# A minibinder on the strand and helices of a Vibrio monooxygenase

The surface covered by this minibinder combined a β-strand, whose backbone was available for pairing, with a neighbouring helical face of charged and aliphatic side chains. It belonged to a putative quinol monooxygenase from Vibrio, and the sequence used may represent one domain of that protein.

Target sequence: MSEELTVLVDIHCTPSQFDSALKAVQKCAGLSRKEPGCLRYDVFTSSDYPSTITLVEKWINEVALSAHKEFKHYLDLQTTLERTIESITIEVTKQN

Starting binder, 89 residues: MSEAAREIVEVAEREGAEEVIIGFLTGDFFRPDEEAMRRVAELPEEAFGARAEELGPDRYRVTMTRRALRELREIRAELERRARRRAAR

Structure prediction before any mutation:
Amino acid sequence: MSEELTVLVDIHCTPSQFDSALKAVQKCAGLSRKEPGCLRYDVFTSSDYPSTITLVEKWINEVALSAHKEFKHYLDLQTTLERTIESITIEVTKQN
Amino acid sequence: MSEAAREIVEVAEREGAEEVIIGFLTGDFFRPDEEAMRRVAELPEEAFGARAEELGPDRYRVTMTRRALRELREIRAELERRARRRAAR
């Protein structure tokens, strides 16, 4: 039986590239929410943590998350992040 | 592609663990193959710019620098290229 996945992402952007990274993330989020296995894809920013973008994602199962990584909108985001971030942290939790 | 990235490709291909290793490096939460996880842990973190840690049962964290993110794309491309060569007639 497949288990849902919760993915938490912290994207630490180069300050001068924050707006570019955020636009790319928001575009990817809009398209990702249309994927059949996407249960949640939320984008957060905070004045307390400047130049940081937080994603909260939920996927119906591992197959859905793997399929997500093959979409053009995912690959385009990765290309942009390579030029706009200093680091990224991804935390995955599998729920029963 | 850096020397560390080439080592990751060679390990992944040698162990038949391409998808698991890519999944681990990208923060996918597959049910990890313990052997693949052990092989990744043997790679030089400083040379690659990535760190993986287990926070508890079924909970993992991966931190990647910009360099590691770039190299991950190259690793995926190389593993796909090698897979296509193996399937060719």

The binder's second strand and the residues flanking it paired with the backbone of target residues E86 to K94. Its fourth helix lay against the target's helical face, while its second helix and the following loop reached toward target E62 and K69.

All structures and effects on binding described here were computed, and are plausible estimates rather than measurements. Each step made one swap in the parent sequence, meaning the best design up to that point, and was ranked against it.

## The paired strand and the nearby loop

The first step was R61->N, and the variant's predicted affinity sank far below that of the parent sequence. Binder R61, on the second strand, had rested against target T89. With asparagine there, the binder could not be placed reliably on the target. Asparagine is much shorter than arginine and uncharged, so it may have lacked the reach to span the paired strands. Arginine was kept.

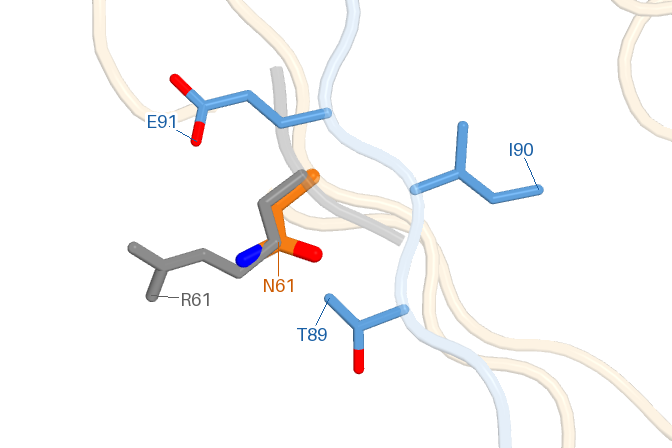
The R61->N swap, with the old side chain in gray, the new one in orange, and target T89, I90 and E91 in blue. The close-ups each come from a single predicted structure, whose polar contacts are dashed; the text counts only contacts that most of the models share.

The F29->Q variant looked, in prediction, like a far worse binder than the parent sequence. In the binder's loop, F29 had leaned on target V92, and the glutamine variant had no dependable bound arrangement. Replacing an aromatic ring with a polar amide probably removed useful hydrophobic contact, and the swap was dropped.

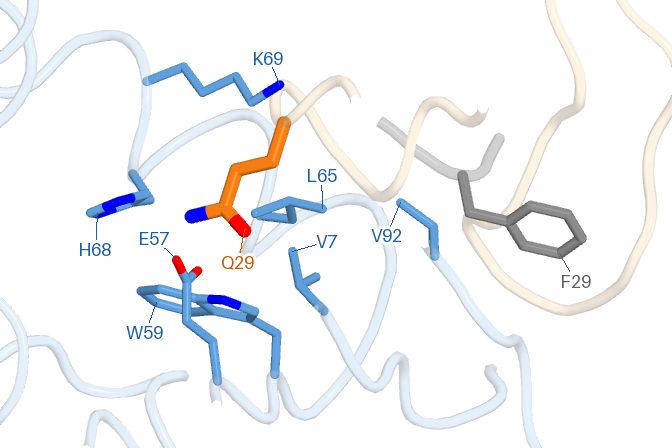
F29->Q superimposed on the parent's pose, among target residues including L65, K69 and V92.

With V62->L, the complex was expected to be less stable. Binder V62 had formed a main-chain hydrogen bond with target I90, but the variant's position was too uncertain to show what became of it. Leucine offers the same backbone groups, so the cost may have come from its extra bulk or its weaker preference for strands. Valine stayed.

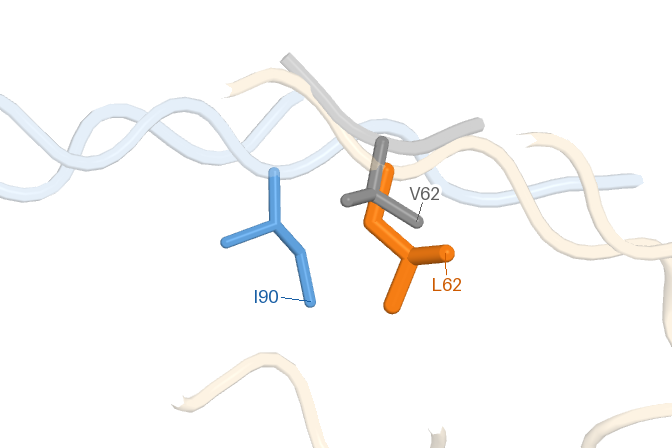
V62->L beside target I90.

As for T65->R, the binder was predicted to bind better. Both threonine and arginine at this strand position only grazed target E86 and S87. Elsewhere, binder F29 replaced F30 against target E62, binder R66 lost its hydrogen bond to the backbone of target E82, and binder R76 lost its salt bridge to target E70. A positive charge near target E86 may have helped, although the contacts did not explain the gain. T65->R was carried forward into the parent sequence.

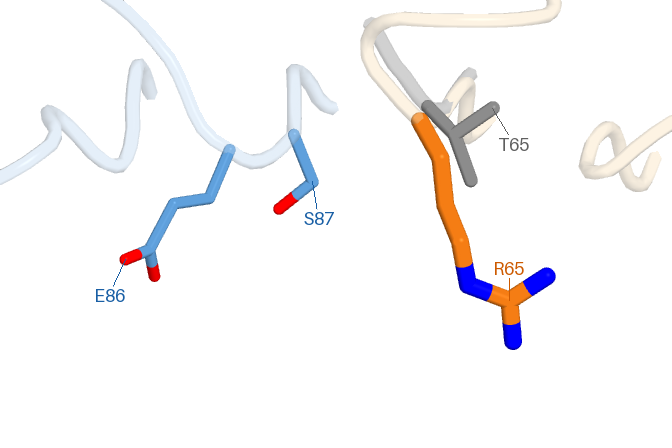
T65->R with target E86 and S87.

## The binder's second and fourth helices

The L69->F variant's computed affinity fell far below that of the parent sequence. On the fourth helix, binder L69 had nestled against target I85 and I88, and no clear binding mode emerged with phenylalanine. Both side chains are hydrophobic, which suggested that the larger, rigid ring fitted this aliphatic patch poorly. Leucine was retained.

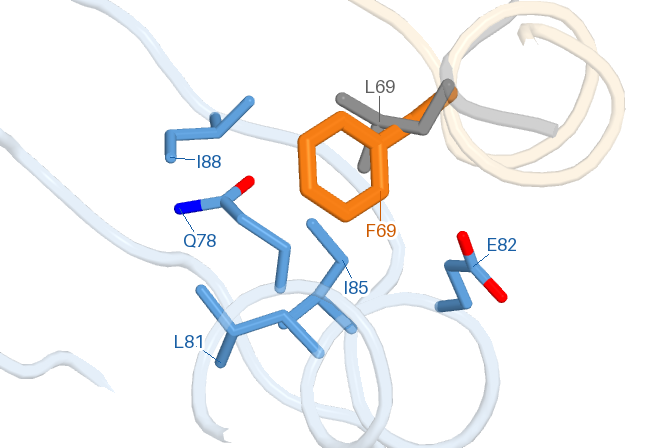
L69->F among target Q78, L81, E82, I85 and I88.

The R73->L variant was modelled as a much poorer binder than the parent sequence. One helical turn beyond L69, binder R73 had lain against target E82 and formed a salt bridge with it. The variant could not be positioned with any certainty. Leucine suits a helix but cannot pair with a carboxylate, so the missing charge was a likely cause. The swap was set aside.

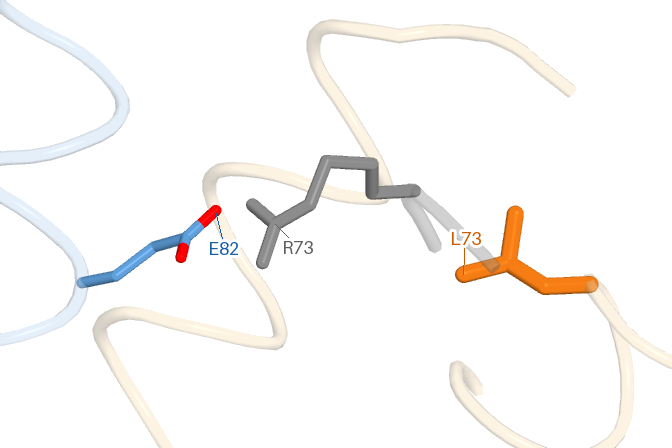
R73->L overlaid on the parent's pose, next to target E82.

Once the binder acquired T26->E, the predicted complex was far less stable. Binder T26, on the second helix, had made a backbone hydrogen bond with target K69. Glutamate might seem a natural partner for lysine, yet the variant yielded no trustworthy complex. A long, charged side chain may have been hard to accommodate in the space that threonine occupied, and T26 remained.

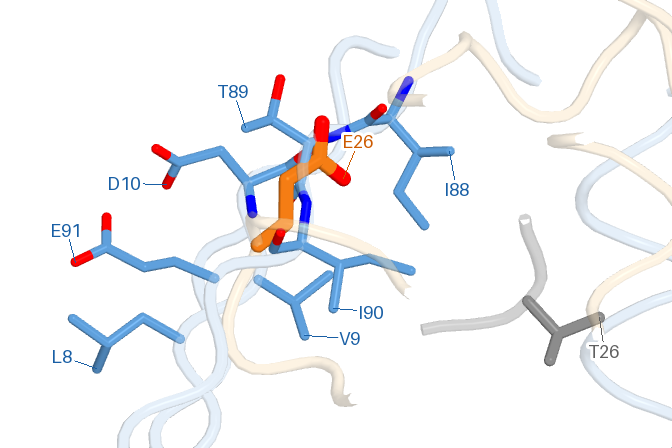
T26->E laid onto the parent's pose, with target L8 to D10 and I88 to E91.

With I22->D, the binder ended up with far better predicted binding. Neither residue at this second-helix position kept a steady contact with the target. Binder D28 moved from target K69 to target E62, despite the like charge, while binder F29 left E62 and binder R70 settled against target E82. These shifts did not readily account for so large a gain, which may have arisen indirectly through the binder's own conformation. The parent sequence now carried I22->D/T65->R.

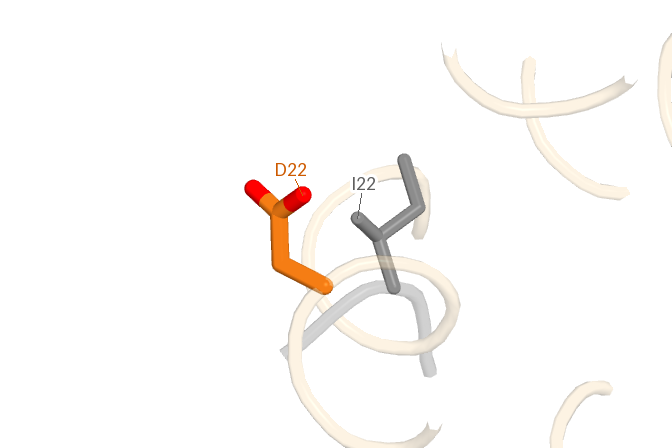
I22->D in the binder, with no target residue near enough to be drawn.

R73->L was tried again in this new background, and predicted affinity dropped far below that of the parent sequence. Here binder R73 had touched target Q78 and E82, with a hydrogen bond to T79 and a salt bridge to E82. Leucine preserved the packing but neither polar interaction. Binder D28 and R59 also lost their packing against target E62 and E91, respectively, and binder R66 lost its hydrogen bond to target T14. Packing alone was apparently insufficient at position 73, and arginine stayed.

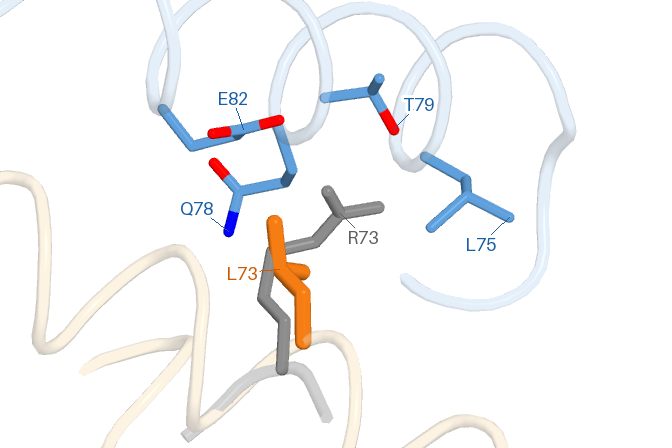
R73->L facing target L75, Q78, T79 and E82.

## Around target E91 and E62

R61->N, also repeated, looked in the modelling like a far worse binder than the parent sequence. By now binder R61 both lay against target T89 and formed a salt bridge with target E91. The asparagine variant again lacked a well-defined position, consistent with a need for length and positive charge, and it was not kept.

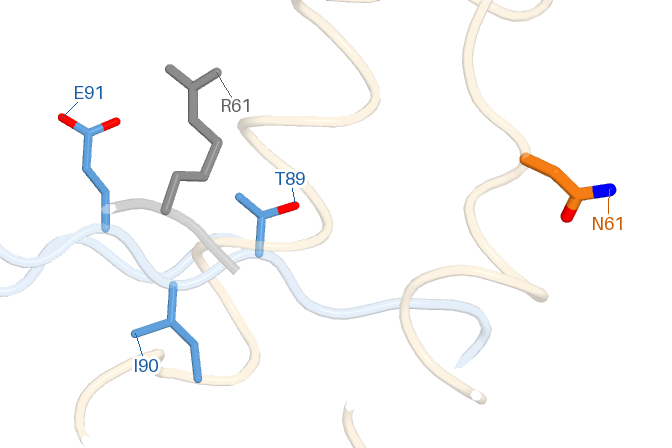
R61->N superimposed on the parent's pose, across from target T89, I90 and E91.

Given D28->K, the complex was computed to be much less stable. In the loop, binder D28 had sat against target E62, so reversing its charge might have been expected to relieve repulsion. Lysine, however, only brushed target E62 and S66 and formed no salt bridge. Binder R59 shifted its packing from target E91 to T93, and binder R73 lost its hydrogen bond to target T79 and its packing on E82. Aspartate, which was retained, may have supported a loop shape that seated the whole binder.

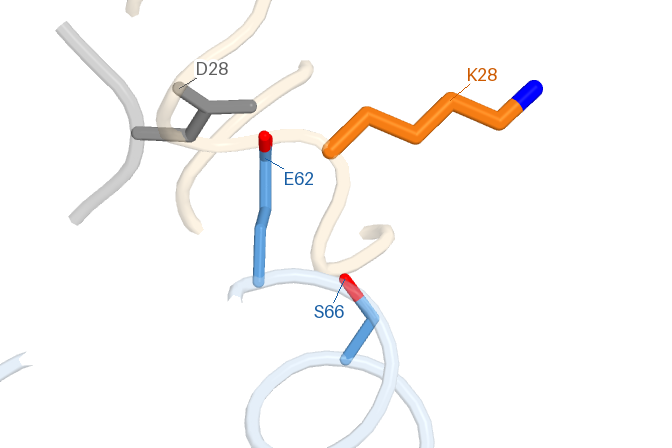
D28->K near target E62 and S66, with the parent laid onto the variant's pose.

As for R61->Y, predicted binding ended up far worse. The contacts that binder R61 had made with target T89 and E91 gave way to an uncertain placement. Tyrosine generally suits strands and offers a broad surface, but it probably could not make up for the salt bridge. The parent sequence was unchanged.

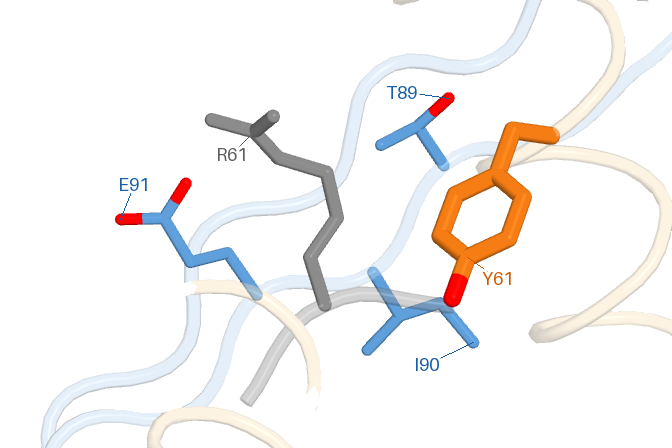
R61->Y overlaid on the parent's pose, with target T89, I90 and E91.

The R61->W variant's expected affinity also lay far below that of the parent sequence. No reliable complex showed whether tryptophan could cover target T89, and it had no charge to offer target E91. The swap was discarded. A small amide and two large aromatics had now fared badly, suggesting that the position needed arginine's charge and flexible reach more than bulk.

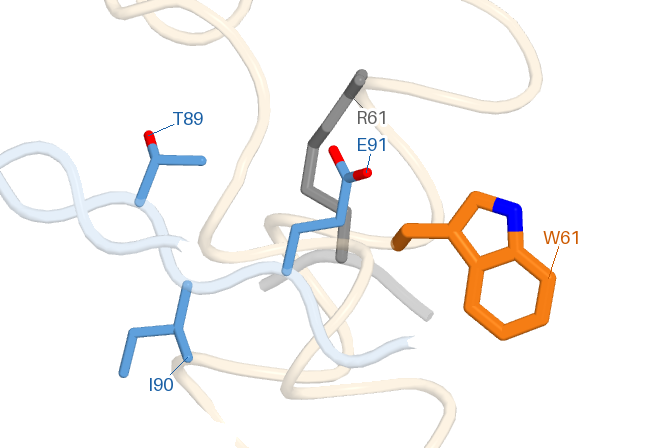
R61->W placed on the parent's pose, opposite target T89, I90 and E91.

The V62->M variant appeared, by computation, to be a much weaker binder than the parent sequence. Methionine kept the main-chain hydrogen bond to target I90, but binder D28, R59 and R73 lost their packing against target E62, E91 and E82, respectively. Like leucine, methionine is longer than valine and lacks its β-branch, which may have disturbed how the strand sat. Valine was kept.

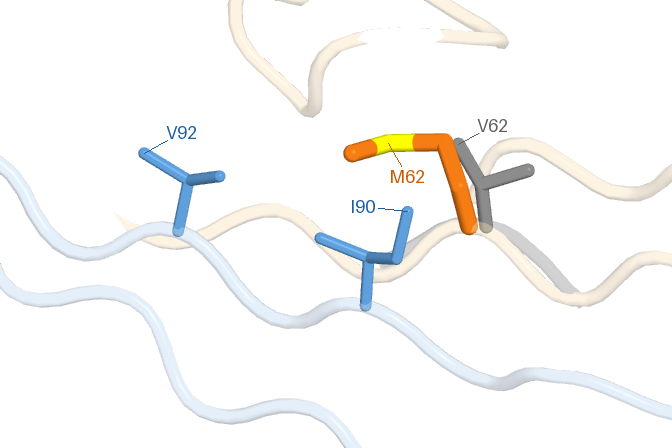
V62->M alongside target I90 and V92.

## Along the target's helical face

With R73->V in the binder, the modelled complex became far less stable. Arginine had engaged target Q78, T79 and E82, whereas the valine variant had no convincing placement. Valine shares leucine's inability to make polar side-chain contacts and is also less suited to a helix. The result again pointed to arginine's charged tip, and the swap was dropped.

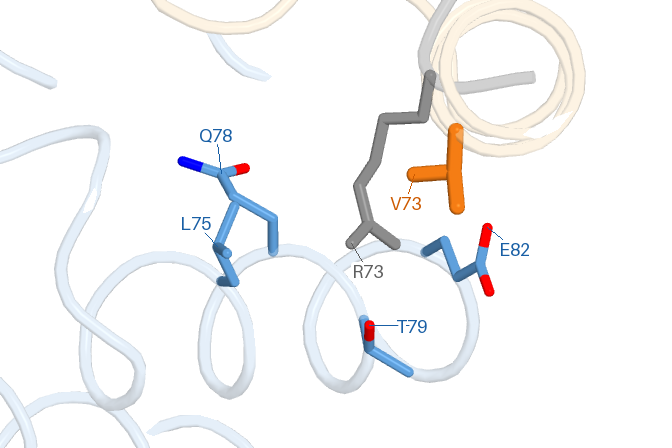
R73->V with target L75, Q78, T79 and E82.

In the case of R76->H, the binder was predicted to bind far worse. Farther along the fourth helix, binder R76 formed a salt bridge with target E70 in the parent sequence, and the variant's contacts could not be established. Histidine is shorter and mostly neutral, so it probably could neither sustain that bridge nor offset the repulsion between binder E80 and target E70. Arginine remained.

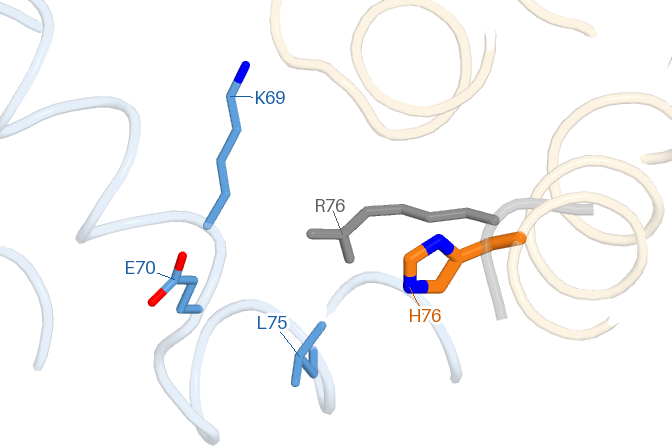
R76->H near target K69, E70 and L75.

The T26->S variant's predicted affinity sank far below that of the parent sequence. Binder T26 had pressed against target K69, which serine scarcely reached. Binder D28, R59 and R70 also lost their packing against target E62, E91 and E82, respectively. Serine keeps the hydroxyl but lacks the methyl group, so this result and the glutamate one together suggested a close fit to threonine's shape. The swap was not adopted.

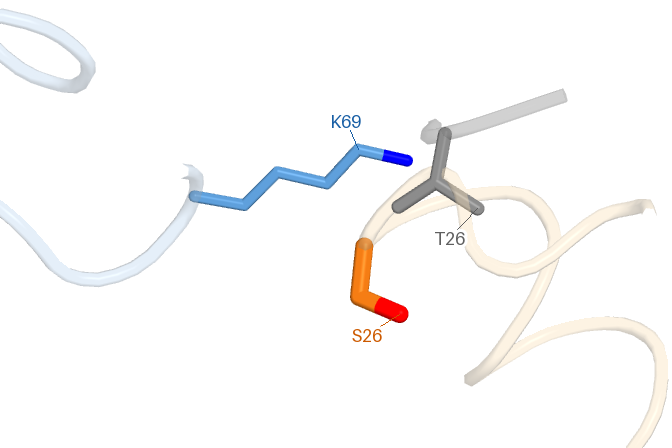
T26->S beside target K69, with the parent superimposed on the variant's pose.

## The interface as a whole

The highest-ranked design in the series was I22->D/T65->R, which was predicted to bind far better than the starting binder and had a confidently modelled interface.

Its sequence: MSEAAREIVEVAEREGAEEVIDGFLTGDFFRPDEEAMRRVAELPEEAFGARAEELGPDRYRVTMRRRALRELREIRAELERRARRRAAR

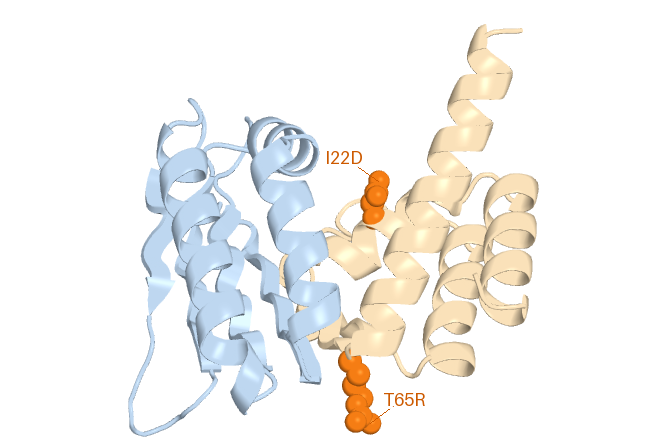
The whole I22->D/T65->R complex, with the target in pale blue, the binder in pale orange and the two changed side chains as orange spheres.

The predictions favored a binder that paired its backbone with the target's strand, through binder D58, Y60, V62, M64 and R66 opposite target K94, V92, I90, I88 and E86. Around that pairing they favored long, positive side chains facing the target's glutamates: binder R61 at target E91, R73 at E82 and R76 at E70. Every uncharged replacement tried for those arginines carried a large predicted cost.

At the closely fitted binder positions, the preference was for compact, β-branched T26 and V62 and aliphatic L69. In the starting loop, aromatic F29 was preferred to glutamine. The predictions also favored aspartate over isoleucine at binder position 22 and arginine over threonine at 65, although neither made substantial contact with the target.

The changes to avoid, by these predictions, were neutralizing the salt-bridging arginines, enlarging binder V62 or L69, lengthening or trimming binder T26, and turning binder D28 into lysine merely because a target glutamate lay nearby.